The target is a bacterial DUF2007 domain-containing protein.

Target sequence: MSELVLIKNFPNRAFAEQAQKVLEARQIPSVLKSPDTGIFGTSSVSVASGVDLYVDEENSQKAAELLNALYDGI

Starting minibinder: PSKEEKIAFGKRMFDKHLAKVKKLPLSESKIIKLLKVIVKFFMKIMALVENDEEINADEEEKEFEEELDKLIAELQQ

Co-folded model of the target and the binder:
Amino acid sequence: MSELVLIKNFPNRAFAEQAQKVLEARQIPSVLKSPDTGIFGTSSVSVASGVDLYVDEENSQKAAELLNALYDGI
Amino acid sequence: PSKEEKIAFGKRMFDKHLAKVKKLPLSESKIIKLLKVIVKFFMKIMALVENDEEINADEEEKEFEEELDKLIAELQQ
């Protein structure tokens, strides 16, 4: 059973979407997750911002190394 | 020209050149060098949008394509 691990948080959705396209081009499946919006009004007051990028654990080292090389300074 | 249109230009240029580069018969390390140029261009466009600066799409496209094509030729030697 594969597990998704967080490899990078992007403060800008456009960067996150483009990073996902880069991973797809290198044949690495990924998932973007937006932070909870607290839409029910009774959720925790803590809200994460930005967009999180997840990949399967088996690809995590390769994906992280690739994105760190490409998105230097993010 | 709206901020959304400037961002769409950047995304279009990114997608176009990513598709081109991923088909090249080059080693992974060489592909990464090309991807770095493409990502750097997108970051430039996003910075211009964030600073509410003008973008000359034709000039930016020309400079980017020249830089990318030059590097492709160099890596294929």
């Amino acid at each position: 059973m594969s597990e998704l691990v967080l490899i990078k948080n992007f403060p800008n959705r456009a960067f996150a979407e483009q990073a996902q396209k880069v991973l797809e081009a290198r044949q690495i499946p990924s998932v973007l997750k937006s932070p909870d919006t607290g839409i029910f009004g009774t959720s925790s007051v803590s809200v994460a911002s930005g967009v999180d990028l997840y990949v399967d654990e088996e690809n995590s080292q390769k994906a992280a190394e690739l994105l760190n090389a490409l998105y230097d300074g993010i | 020209p709206s901020k959304e249109e400037k961002i769409a230009f950047g995304k279009r240029m990114f997608d176009k050149h990513l598709a081109k580069v991923k088909k090249l018969p080059l080693s992974e390390s060489k592909i990464i060098k090309l991807l770095k140029v493409i990502v750097k261009f997108f970051m430039k466009i996003m910075a211009l949008v964030e600073n509410d600066e003008e973008i000359n799409a034709d000039e930016e496209e020309k400079e980017f394509e020249e830089e990318l094509d030059k590097l492709i030729a160099e890596l294929q030697q």

Every structure and binding outcome here is a computer prediction, not a measurement.

## Trial 1: Lys36Gln + Phe42Leu

In the Lys36Gln + Phe42Leu variant, predicted binding is weaker than in the parent, the best design so far. Both changes sit on the binder's second helix. Gln36 keeps the lysine's contact with target Leu70, but where Phe42 spans target Ala14, Phe15 and Gln18, the smaller leucine reaches only Gln18. That lost coverage is a plausible cause, though the changes come together.

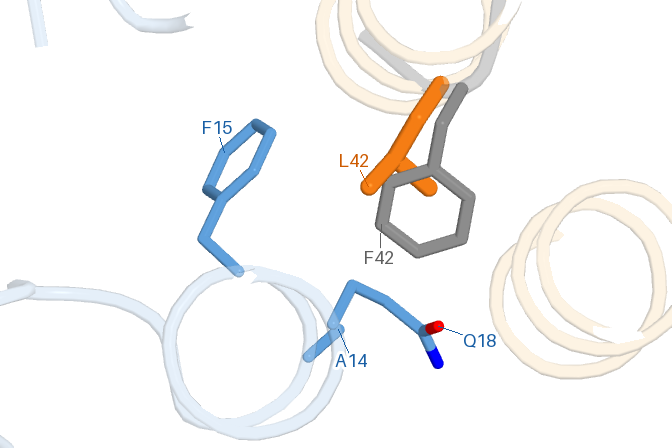
Phe42Leu beside target Ala14, Phe15 and Gln18, with the old side chain gray, the new one orange and the target blue. These views use one predicted model apiece and draw its polar contacts as dashes; the text counts only contacts that most of the models share.

## Trial 2: Leu18Ile + Lys36Glu

With Leu18Ile + Lys36Glu, the modelled complex seems far more loosely bound. In the parent, Leu18 on the first helix rests against target Lys21 and Ala25, and Lys36 against target Leu70. The variant has no reliable placement, so either the branching near the backbone at 18 or the reversed charge at 36 could be responsible.

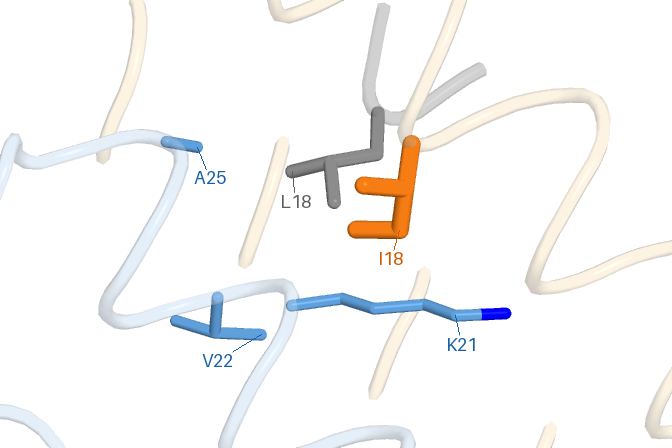
Leu18Ile with target Lys21, Val22 and Ala25.

## Trial 3: Leu48Met

Following Leu48Met, the complex shows essentially unchanged predicted binding. Neither side chain at this second-helix position makes lasting contact with the target, so the parent stays.

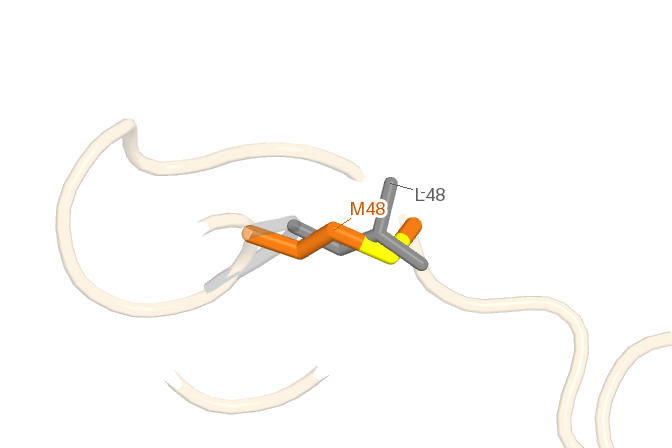
Leu48Met, with no target residue close enough to draw.

## Trial 4: Leu18Thr + Ile32Lys

The predicted outcome for Leu18Thr + Ile32Lys, compared with the parent, is a large loss. Threonine offers less nonpolar surface than leucine to target Lys21 and Ala25, while lysine brings a charge to the second-helix position that meets target Leu66. Either could hurt, but the modelled arrangement is too uncertain to tell.

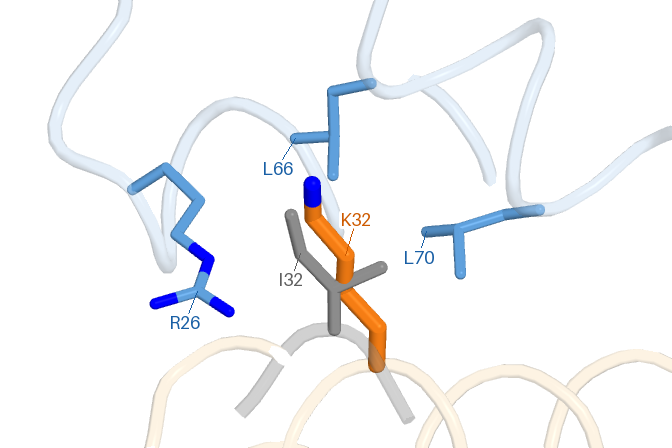
Ile32Lys with target Arg26, Leu66 and Leu70.

## Trial 5: His17Asn

Once His17Asn is introduced, the binder is predicted to be neither tighter nor weaker. Position 17 lies on the first helix, and neither residue consistently reaches the target. The change is not kept.

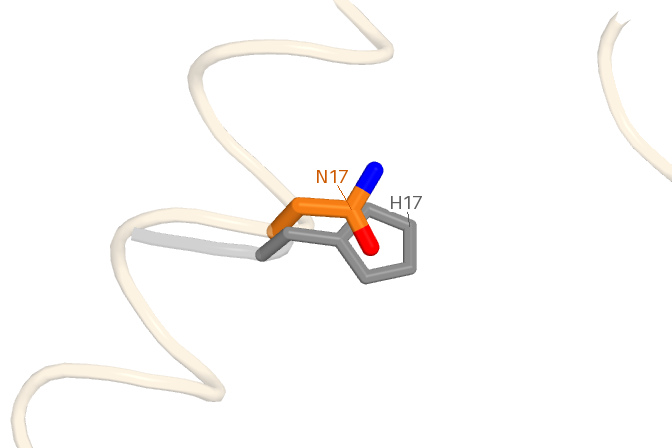
His17Asn, with no target residue near enough to show.

## Trial 6: Asp15Glu + Leu35Thr

When Asp15Glu + Leu35Thr is introduced, the modelled complex is weaker. Asp15, on the first helix, forms a salt bridge with target Lys21; the longer glutamate only grazes Lys21 and Gln18. On the second helix, Thr35 keeps leucine's contact with target Leu70 and adds Val22, but puts a hydroxyl among nonpolar groups. Both the lost bridge and the polar intrusion are possible costs.

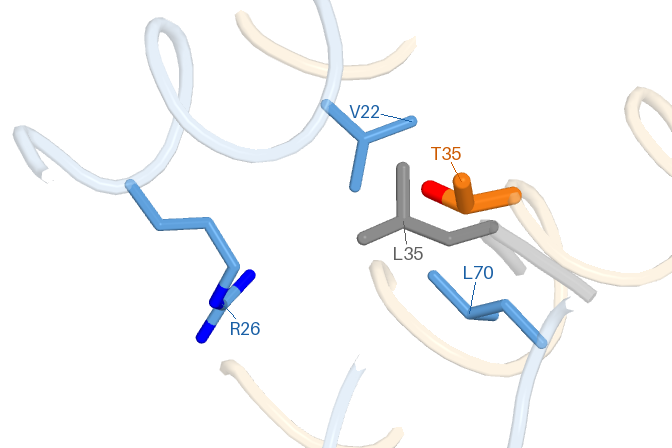
Leu35Thr with target Val22, Arg26 and Leu70.

## Trial 7: Phe14Trp

In the Phe14Trp variant, predicted binding is much weaker than in the parent. Phe14, on the first helix, lies against target Gln18 and Val22. Tryptophan keeps both contacts and adds a hydrogen bond to Gln18, while binder Ile31 settles against target Arg26. These gains don't explain the loss; perhaps the larger ring fits the space poorly.

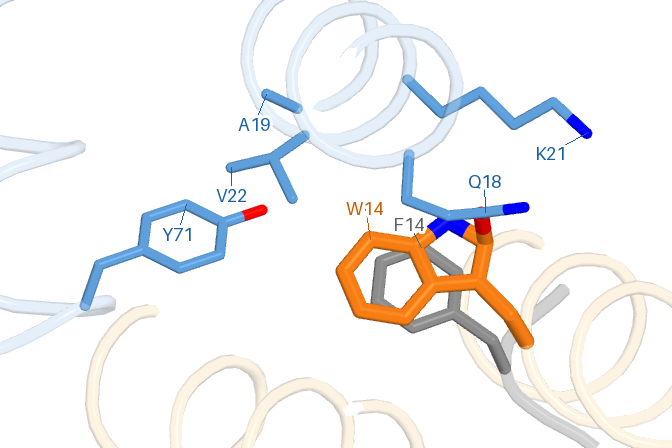
Phe14Trp with target Gln18, Ala19, Lys21, Val22 and Tyr71.

## Trial 8: Lys22Arg

With Lys22Arg, the modelled complex seems about as tightly bound. Both long, positive side chains reach from the first helix to target Ala25, so little changes and the parent stays.

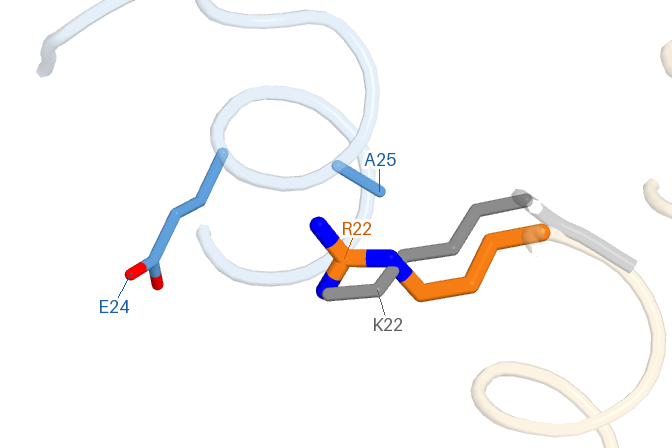
Lys22Arg with target Glu24 and Ala25.

## Trial 9: Ile32Tyr + Glu50Tyr

Following Ile32Tyr + Glu50Tyr, the complex shows impaired predicted binding. Tyr32 extends the isoleucine's contact with target Leu66 to Ala69 and Leu70, while position 50, further along the second helix, has no lasting target contact either way. The broader contact brings no net benefit, and it doesn't reveal which change is costly.

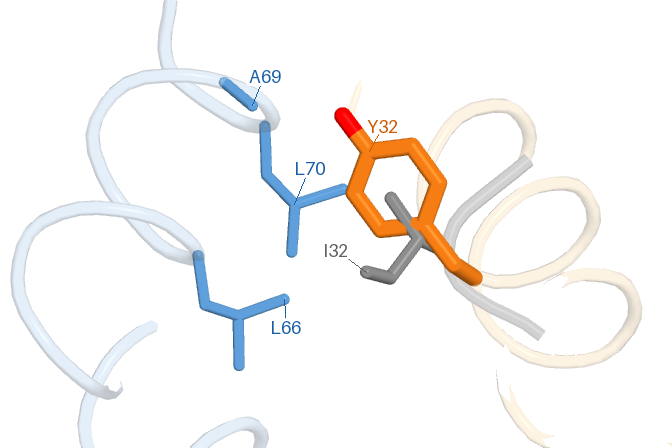
Ile32Tyr with target Leu66, Ala69 and Leu70.

## Trial 10: Phe14Met + Asp15Glu + Lys22Pro + Leu35Val

The predicted outcome for Phe14Met + Asp15Glu + Lys22Pro + Leu35Val is a large loss against the parent. Met14 keeps target Gln18 but loses Val22, and Glu15 trades the salt bridge with target Lys21 for a hydrogen bond to Gln18. Pro22, a residue that tends to disrupt helices, only brushes target Ala25.

Binder Val35 and Leu18 pick up target Val22 and binder Ile31 gains target Arg26, but binder Val39 loses target Leu70. No single change can be blamed for such a broad reshuffle.

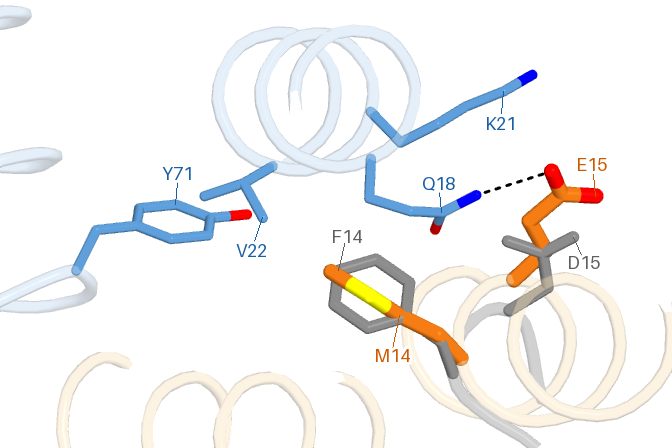
Phe14Met and Asp15Glu with target Gln18, Lys21, Val22 and Tyr71.

## Trial 11: Lys22Phe + Ile31Ser + Val39Phe + Met43Arg

Once Lys22Phe + Ile31Ser + Val39Phe + Met43Arg is introduced, the design becomes a weaker predicted binder. Phe22 adds target Arg26 to its Ala25 contact, and Ser31, like the isoleucine, only skims Arg26. On the second helix, Phe39 adds target Val22 to Leu70 and Tyr71, while Arg43 keeps target Phe15 but loses Ile74. That lost contact or crowding by the new rings may outweigh the gains.

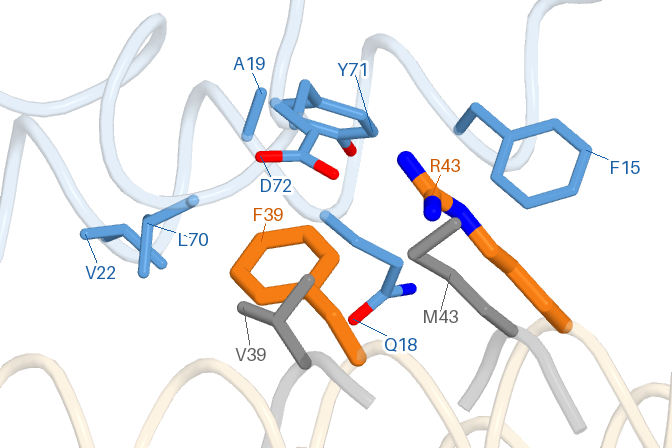
Val39Phe and Met43Arg with nearby target residues, including Phe15, Val22, Leu70 and Tyr71.

## Trial 12: Phe14Trp + Asp15Arg

When Phe14Trp + Asp15Arg is introduced, the modelled complex is far weaker. The model cannot place this binder with confidence. Tryptophan is already costly alone, and arginine may add repulsion by replacing the negative partner of target Lys21 with a positive one.

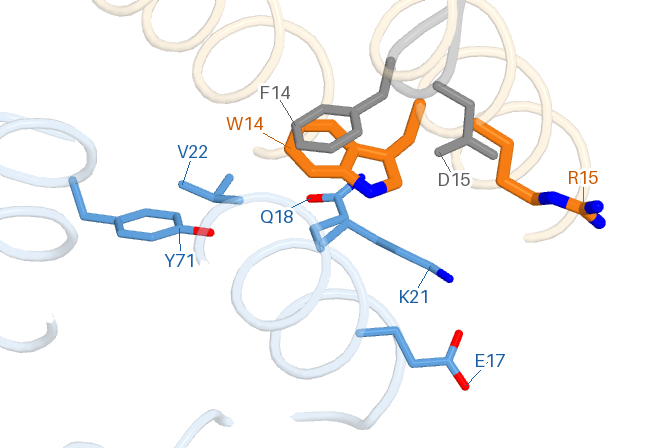
Phe14Trp and Asp15Arg with target Glu17, Gln18, Lys21, Val22 and Tyr71.

## Trial 13: Phe42Leu

In the Phe42Leu variant, predicted binding is much weaker than in the parent. Leucine again keeps target Gln18 and loses Ala14 and Phe15. With the change isolated, the broad aromatic ring looks important for covering this patch. The contacts don't explain why the loss is milder alongside Lys36Gln in trial 1.

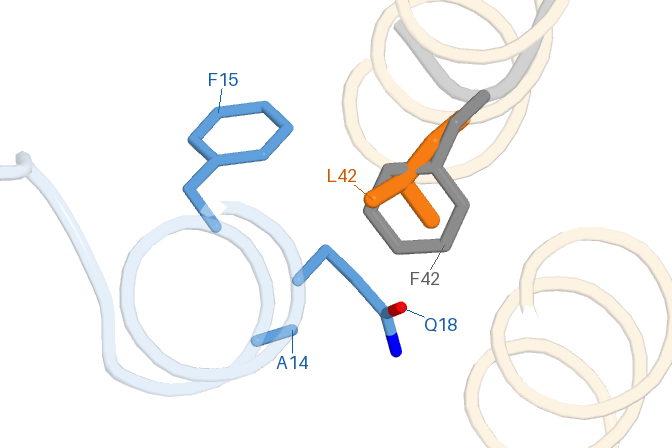
Phe42Leu with target Ala14, Phe15 and Gln18.

## Trial 14: Asp15Gln + Met43Lys

With Asp15Gln + Met43Lys, the modelled complex seems more tightly bound. Gln15 gives up the salt bridge and only lightly touches target Gln18 and Lys21. Lys43 preserves methionine's contacts with target Phe15 and Ile74 and adds a hydrogen bond to the backbone of target Asp72.

Lysine plausibly suits this spot because it pairs a nonpolar stem with a hydrogen-bonding tip, though neither change is tested alone. Both carry forward into the new parent.

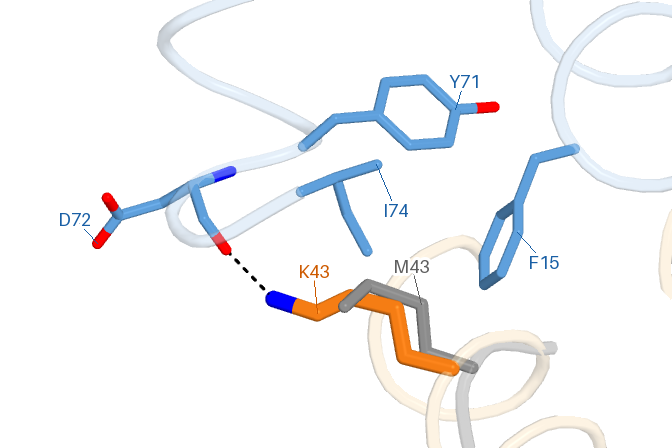
Met43Lys with target Phe15, Tyr71, Asp72 and Ile74.

## Trial 15: Phe14Tyr

Following Phe14Tyr, the complex shows severely impaired predicted binding. Tyrosine hydrogen-bonds to target Tyr71 and the backbone of target Gln18, and binder Gln15 moves against target Lys21, but the ring loses target Val22. Along with the tryptophan result, this suggests that phenylalanine's particular size and shape matter more here than extra hydrogen bonds.

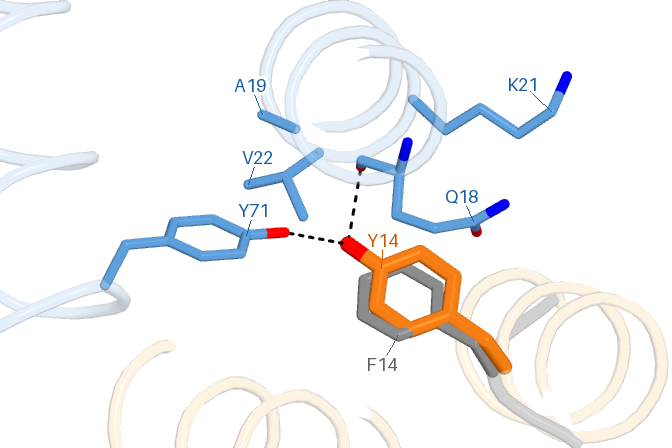
Phe14Tyr with target Gln18, Ala19, Lys21, Val22 and Tyr71.

## Trial 16: Ile32Thr

The predicted outcome for Ile32Thr, compared with the parent, is a gain. Threonine exchanges the contact with target Leu66 for a hydrogen bond to target Arg26. Binder Glu28 also gains a backbone hydrogen bond with Arg26, while binder Leu18 loses target Ala25. A small polar residue may accommodate the arginine better than the bulkier ones tried here. Thr32 joins the parent.

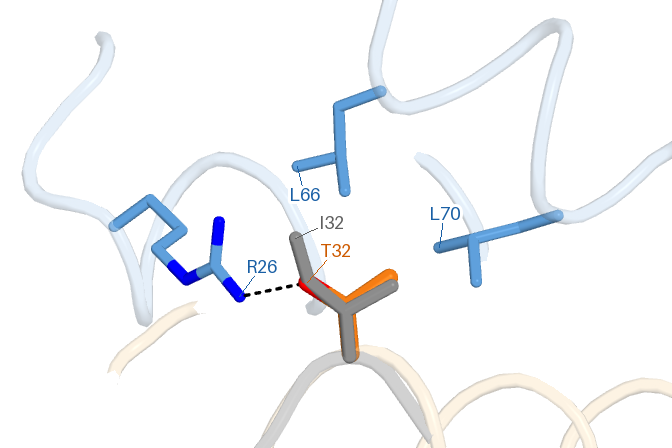
Ile32Thr with target Arg26, Leu66 and Leu70.

## Trial 17: Gln15Asn + Lys22Glu + Glu28Asp + Asp69Asn

Once Gln15Asn + Lys22Glu + Glu28Asp + Asp69Asn is introduced, the design becomes a tighter predicted binder. Asn15 hydrogen-bonds to target Gln18, where the glutamine leaned on target Lys21. Glu22 keeps target Ala25 and forms a salt bridge with target Arg26, which loses its hydrogen bonds with binder positions 28 and 32. Position 69, on the third helix, stays clear of the target.

Replacing a like charge near Arg26 with an opposite one is an appealing explanation, but the credit belongs to the set. All four changes carry forward.

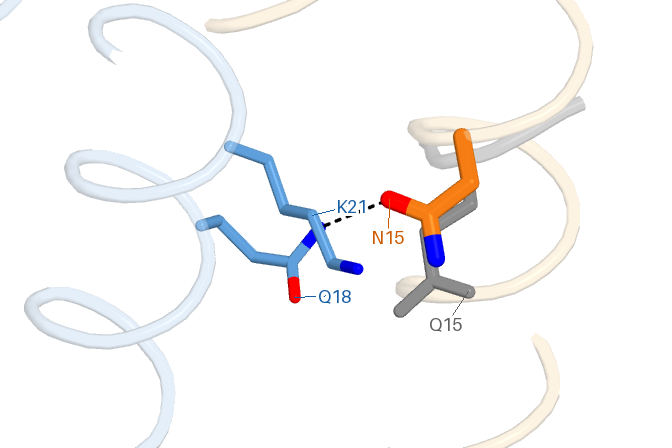
Gln15Asn with target Gln18 and Lys21.

## Trial 18: Ile7Val + Glu54Pro

When Ile7Val + Glu54Pro is introduced, the modelled complex is essentially no different. Either residue at position 7, on the first helix, only grazes target Ala14, and position 54 sits in a loop without lasting target contact. The parent stays.

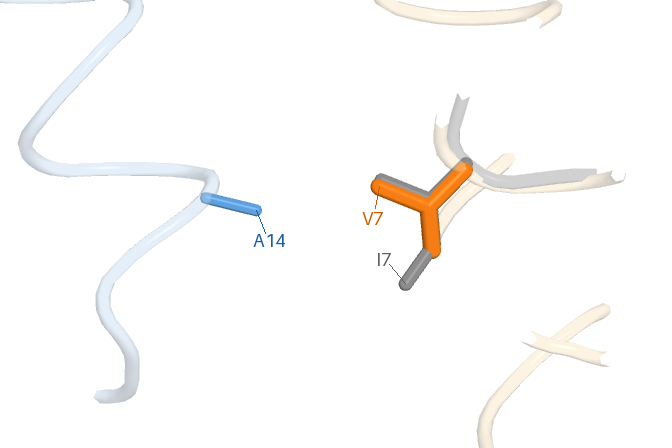
Ile7Val with target Ala14.

## What this target wants

The best design comes from trial 17 and is predicted to bind far better than the start. It carries Asp15Asn + Lys22Glu + Glu28Asp + Ile32Thr + Met43Lys + Asp69Asn.

Final sequence: PSKEEKIAFGKRMFNKHLAKVEKLPLSDSKITKLLKVIVKFFKKIMALVENDEEINADEEEKEFEEELNKLIAELQQ

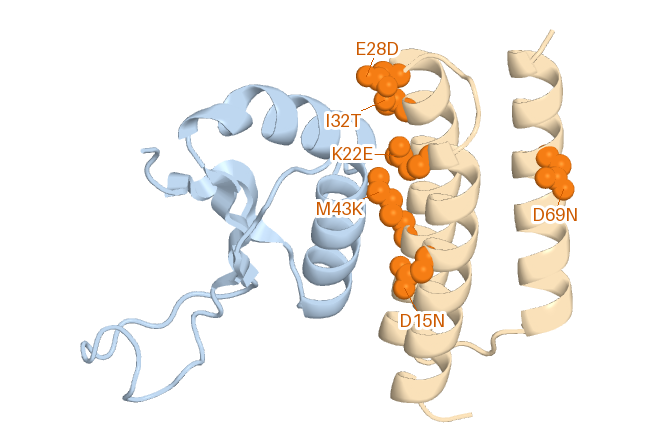
The final complex, with the target pale blue, the binder pale orange and side chains that differ from the start as orange spheres.

The predictions favor a nonpolar core built on two binder phenylalanines: Phe14 against target Gln18 and Val22, and Phe42 across target Ala14, Phe15 and Gln18. Around them, binder Leu18 meets target Lys21, Leu35 and Val39 cover target Leu70, and Met46 covers target Ala14 and Phe15. The stem of binder Lys36 also lies along target Ala69 and Leu70.

At the rim, they favor polar side chains matched to their neighbors. Binder Lys11 pairs with target Glu17, Glu22 with target Arg26, and Asn15 with target Gln18. Binder Lys43 lies along target Phe15, Tyr71 and Ile74 and reaches the Asp72 backbone. The support for positions 15, 22 and 43 comes from combined changes, while the small, polar Thr32 helps on its own, although its hydrogen bond does not persist.

The predictions argue most clearly against replacing Phe14, even with another aromatic, or shrinking Phe42. Changes to Leu18, Leu35 or Lys36 and bulky residues at 32 or 39 also fare poorly, though only in combinations. Extra contacts alone are no guide: on this target, several variants gain them and still lose predicted binding.